# A minibinder interface on the RCK C-terminal domain of NT01EI_3867

The starting design, a minibinder of 63 residues, had no reliably defined position on its target, the RCK C-terminal domain of the putative transport protein NT01EI_3867 from Edwardsiella ictaluri. All structures and binding effects described here were computed rather than measured.

Target sequence: RDFDSRNGHSHELLQTMNIMVRNPNLSGLSIQEVPILNSDTIVCSRLKRGDFLMVPLPTTQIESGDLLHLVGQKQELENARLVIGE

Starting binder: MPSVDYLDIILYKILKSRKDLILTDEDIEDIEKQIEQNPDPRRIRVSFKDGGKEYIFDIDLVN

This is the structural model for those sequences.
Amino acid sequence: RDFDSRNGHSHELLQTMNIMVRNPNLSGLSIQEVPILNSDTIVCSRLKRGDFLMVPLPTTQIESGDLLHLVGQKQELENARLVIGE
Amino acid sequence: MPSVDYLDIILYKILKSRKDLILTDEDIEDIEKQIEQNPDPRRIRVSFKDGGKEYIFDIDLVN
């Protein structure tokens, strides 16, 4: 990498992370209401609730115990993990 | 153990460019079929209809 953060002249590779919602302050909020989930740098591509797996909408409410499948760059995913529940 | 698959990449790039889109289960199945039929492991063109309008995306699966 040259003058800024690495390989800055190319896209960083996308990664995924499965994060269980354990922050109780997020229960009942929709995805669009949670800043880290409504950023331009992360997409929640799937939500698993019990036996159900779905592609959530921005208006889908999250609940404690949901498993969120997030797509984004590594640093953004690590930040999301700290906020959502690790 | 989480790994990036082509659907993750496609959804990321579609929704990043068009946050106003609401993808249905049918749209997801259609995209999955287009992935299965895609001969080029590095890029894909996906299309679907939303609200009577057709959307077309050229997506780099590697970058």

Each mutant was made from the running best, initially the starting design, and compared with it. All replacements were in the binder.

## The first helix and the chain ends

The first mutant combined M1L and S3P in the N-terminal loop with Y12F in the first helix; the original residues had no assignable contacts. Together, the replacements were predicted to favor binding, and the mutant became the running best. F12 lay against target L14, T41, I42, V43 and V71, while L1 grazed target Q15 and P3 made no lasting contact. This largely nonpolar patch plausibly suited a ring without a hydroxyl, although Y12F was not tested alone.

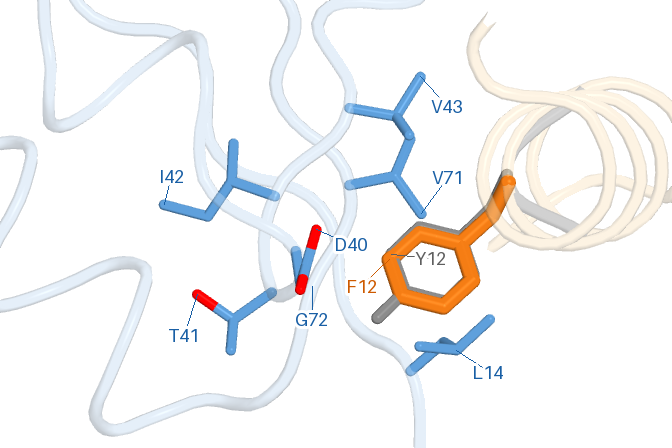
Y12F with target L14, T41, I42, V43 and V71; close-ups show the old side chain in gray, the new in orange and target residues in blue. Dashes in these pictures mark polar contacts in a single prediction; the text counts only contacts that most of the models share.

I9L, F12V and N63W altered residues that met target L14: I9 lightly, F12 within its patch, and N63 through packing and a hydrogen bond to the target backbone. Predicted affinity worsened greatly. The binder could no longer be placed reliably, perhaps because valine could not fill the ring's space or tryptophan was too bulky at the C-terminus.

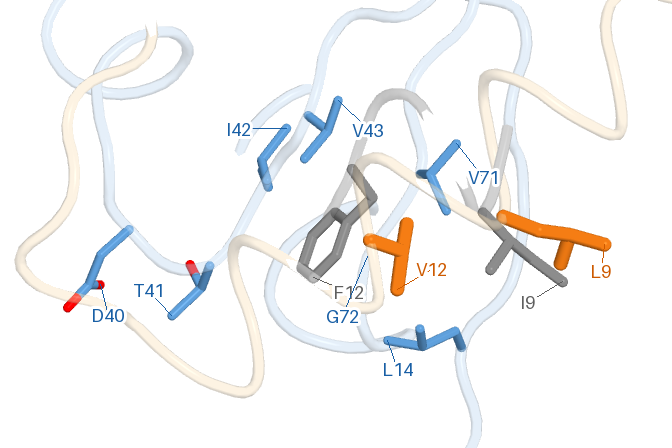
F12V and I9L with target L14, T41, I42, V43 and V71.

V4A shortened a side chain resting on target Q15 and T16, and D50A removed a strand charge with no regular target partner. The computed consequence was weakened binding. No dependable pose emerged, so contacts could not show which replacement was responsible.

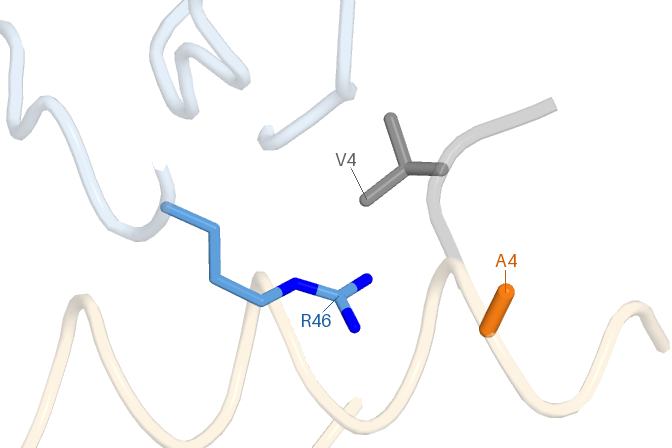
V4A with target R46, the earlier binder superimposed on the new pose.

P2H and L7E replaced residues that brushed target T16 and R46, respectively, while L15A trimmed a leucine lying against target V43. Modelled association was strongly disfavored relative to the running best. The binder's position again became uncertain, possibly because the first helix had lost nonpolar surface.

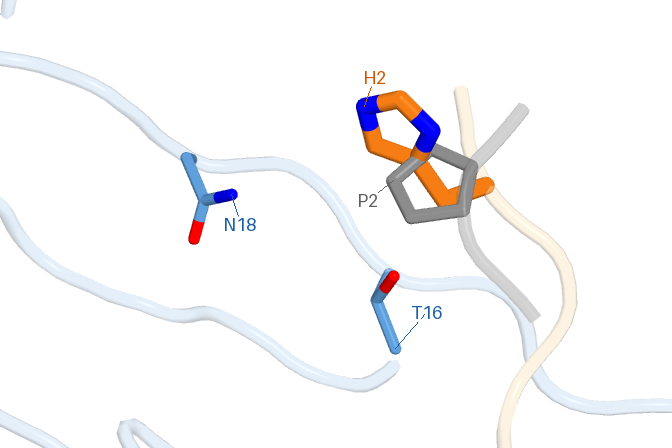
P2H with target T16 and N18.

V4A was then paired with K19P, changing the valine on target Q15 and T16 and a loop lysine salt-bridged to target D40. This pair was predicted to favor binding greatly and was carried forward. A4 packed against target L14, and A4 and P2 formed backbone-to-backbone hydrogen bonds with target L14 and T16, respectively. L1 bonded through its backbone to target Q15 and reached target L77, whereas P19 only skimmed target P58. A small residue at position 4 may have let the backbones approach, but V4A had fared poorly beside D50A, so any benefit depended on context.

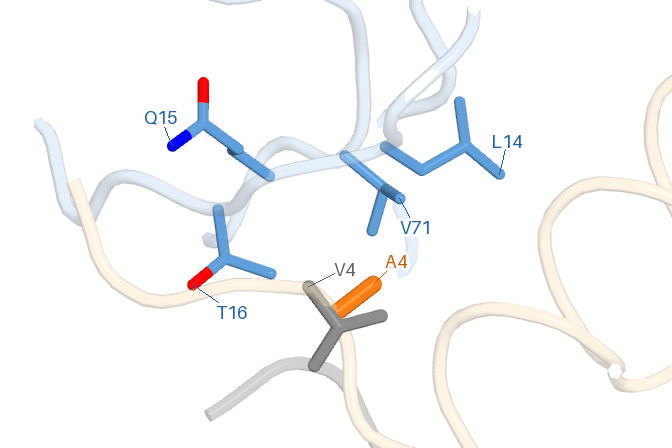
V4A with target L14, Q15, T16 and V71.

The next mutant carried D20N, D25E and N63Q. D20 had lacked a stable contact, D25 had grazed target L53, and N63 had engaged target L13 and L14. Predicted affinity improved slightly, and all three were kept. Q63 preserved the packing and the hydrogen bond to the target L14 backbone, N20 met target P58, and E25 had no consistent partner. Target S45 lost a hydrogen bond from binder D8 but gained packing from binder L15. The added packing may have narrowly outweighed that loss.

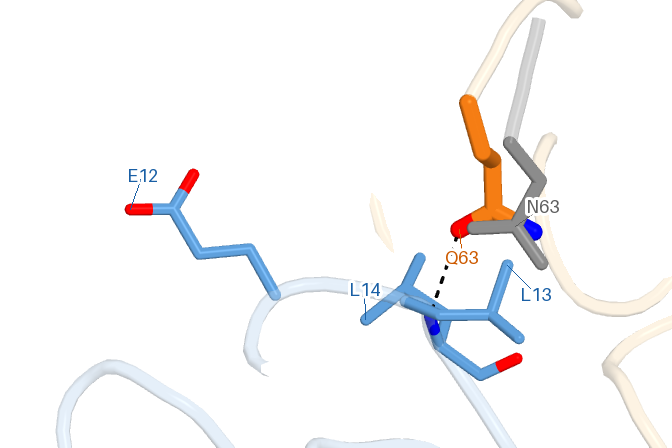
N63Q with target E12, L13 and L14.

## The helical face and its adjoining loop

D8F, L15I and P19I were introduced together. D8 had hydrogen-bonded to target H69 and rested on T16 and V71; L15 had covered target V43, S45 and V55; P19 had brushed target L57 and P58. The predicted consequence was greatly weakened binding. The binder adopted a different pose, with F8 and I15 disengaged and I19 against target F3. Phenylalanine could not supply aspartate's hydrogen bond, and β-branched isoleucine may have fitted less well than leucine.

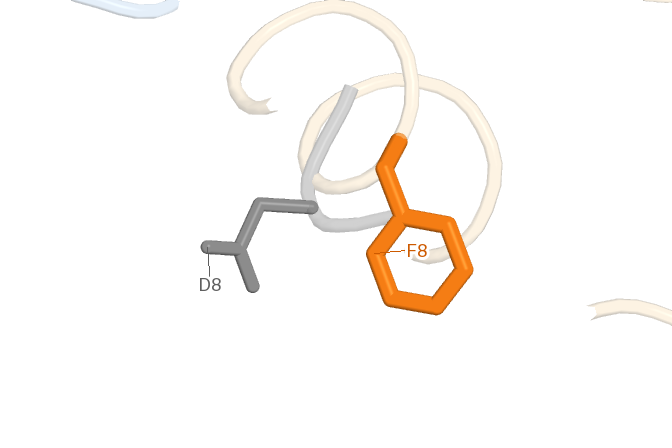
D8F, with the earlier binder superimposed on the new pose.

Y6P and I35L changed residues in the first and second helices, neither in sustained contact with the target. Computed association was disfavored relative to the running best. The new residues also stayed off the target, but packing was lost between L15 and target S45 and between N20 and target P58, suggesting an indirect effect.

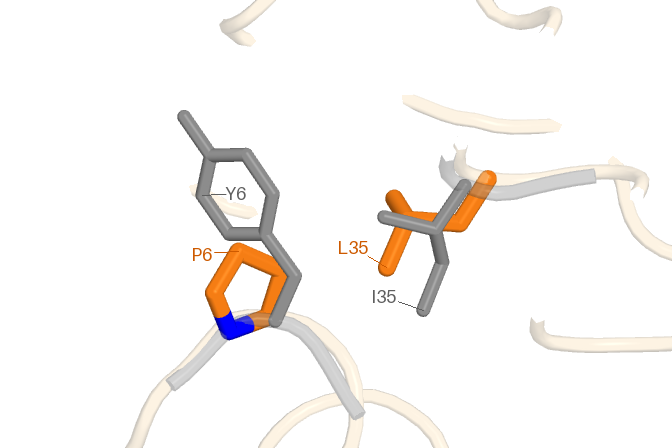
The binder replacements Y6P and I35L.

Y6P was also combined with G51A, at a loop position that likewise lacked a target partner. The pair had a roughly neutral influence on predicted binding and was not retained. The same packing was lost, while K16 gained a hydrogen bond to the backbone of target D40. Proline thus seemed tolerable at the start of the helix; either I35L had caused the preceding decline or G51A compensated here.

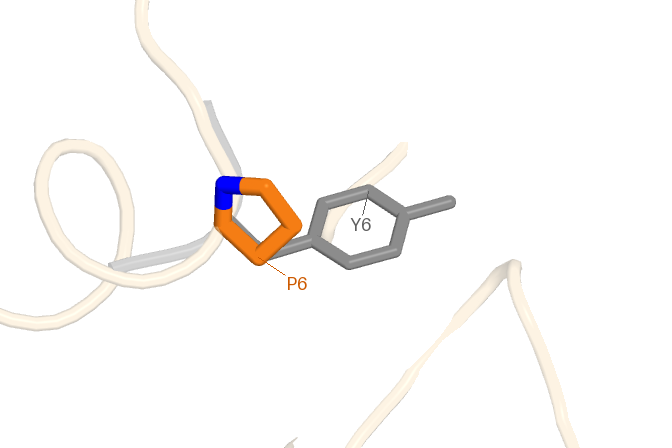
The binder replacement Y6P.

F12Y restored the hydroxyl on the ring in the nonpolar patch, while N20Y and L23F enlarged residues touching target P58 and V55, respectively. Predicted affinity worsened. Y20 and F23 kept those partners, but Y12 lost target T41 and I42. The pose shifted, and despite new hydrogen bonds elsewhere, L1 left target Q15 and M17. The cost of burying a hydroxyl would fit both this result and the first mutant, though neither isolated it.

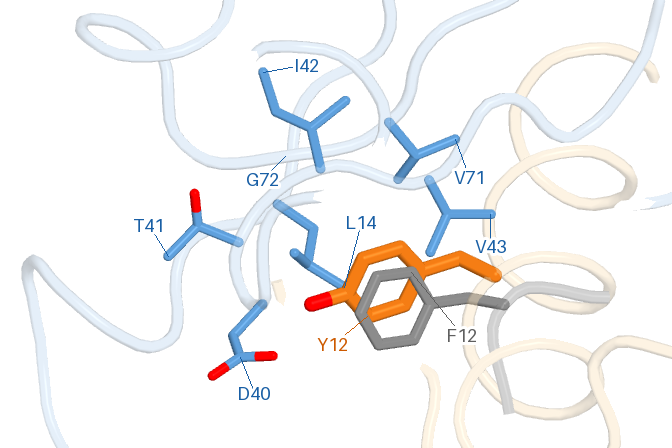
F12Y with target L14, T41, I42, V43 and V71.

## The second helix and the terminal loops

Of the residues changed by E26K, I28V and R42N, only I28 had consistently touched the target, at V55. The computed consequence was slightly strengthened binding, making this mutant the running best. V28 lay against target R46, while N20 loosened from target P58. These small changes did not clearly explain the gain.

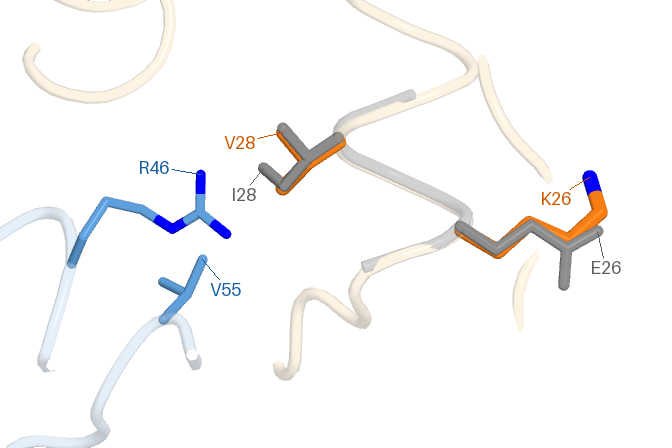
I28V and E26K with target R46 and V55.

P2S replaced the proline whose backbone bonded to target T16, and N20L changed a residue skimming target L57 and P58. Modelled association was strongly disfavored relative to the running best. In a shifted pose, neither new residue held the target, and L1 lost target Q15 and M17, although other contacts formed with target T16 and R46. Proline's rigidity may have kept the N-terminus shaped for backbone pairing.

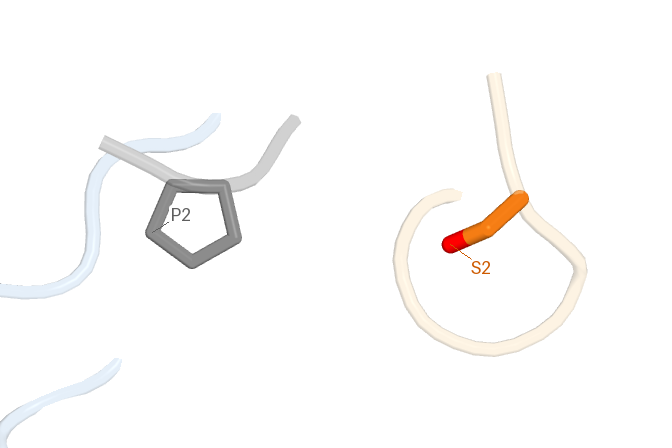
P2S, with the earlier binder superimposed on the new pose.

A4K, E25M and V28D altered the alanine paired with target L14, the valine against target R46, and E25, which by then formed a salt bridge with target R46 and rested on target L53. The replacements were predicted to disfavor binding severely. No reliable pose remained. Lysine may have crowded the backbone pairing, methionine could not form the salt bridge, and aspartate offered little nonpolar surface, but their contributions could not be separated.

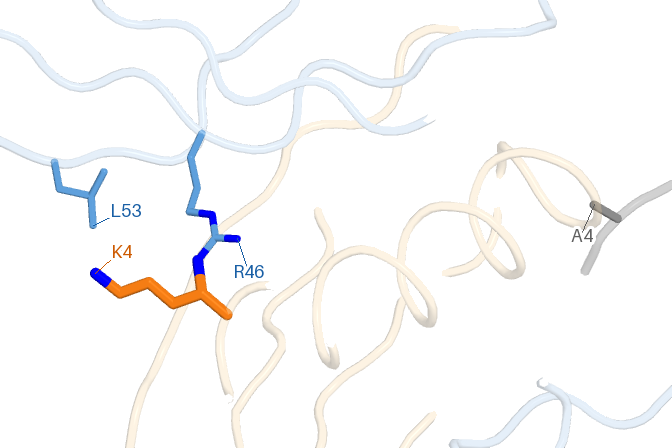
A4K with target R46 and L53, the earlier binder superimposed on the new pose.

D5S, E29D and V62R all affected residues without persistent target contacts. Predicted affinity improved, and the replacements were retained. None of the new residues engaged the target, although the backbone of Q63 gained a hydrogen bond to target H9. Neighboring R62 may have repositioned the C-terminus, but the contacts did not establish a cause.

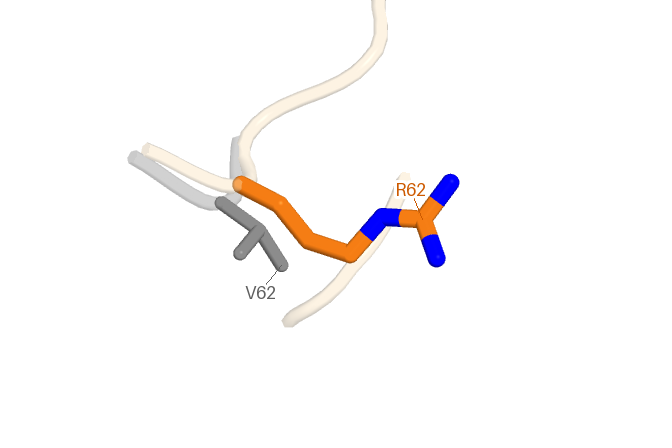
The binder replacement V62R.

## The interface as a whole

This last mutant was the best overall, with a confidently modelled interface and far better predicted binding than the start. It carried M1L, S3P, V4A, D5S, Y12F, K19P, D20N, D25E, E26K, I28V, E29D, R42N, V62R and N63Q.

Final binder: LPPASYLDIILFKILKSRPNLILTEKDVDDIEKQIEQNPDPNRIRVSFKDGGKEYIFDIDLRQ

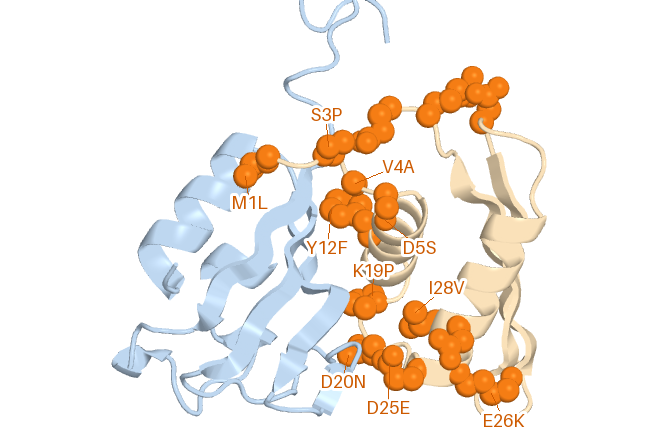
The final complex, with the target in pale blue, the binder in pale orange and side chains differing from the start as orange spheres.

The predictions favored a first helix presenting phenylalanine at position 12 to the target patch around L14, V43 and V71, with leucines at 11 and 15 beside target S45. Polar residues flanked them, D8 bonding to target H69 and K16 to the backbone of target S39, D40 and I42. At the N-terminus, nonpolar L1, rigid P2 and small A4 lay along target L14 to T16. Nonpolar I22 and L23 covered target L57 and V55, acidic E25 and compact V28 met target R46, and an amide at position 63 bonded to the target L14 backbone.

Because every mutant combined replacements, the changes to avoid remained inferences. The predictions disfavored combinations that shrank or hydroxylated F12, replaced P2 or L15, put bulky residues at positions 4, 8 or 63, or removed the binder's salt bridge and packing at target R46.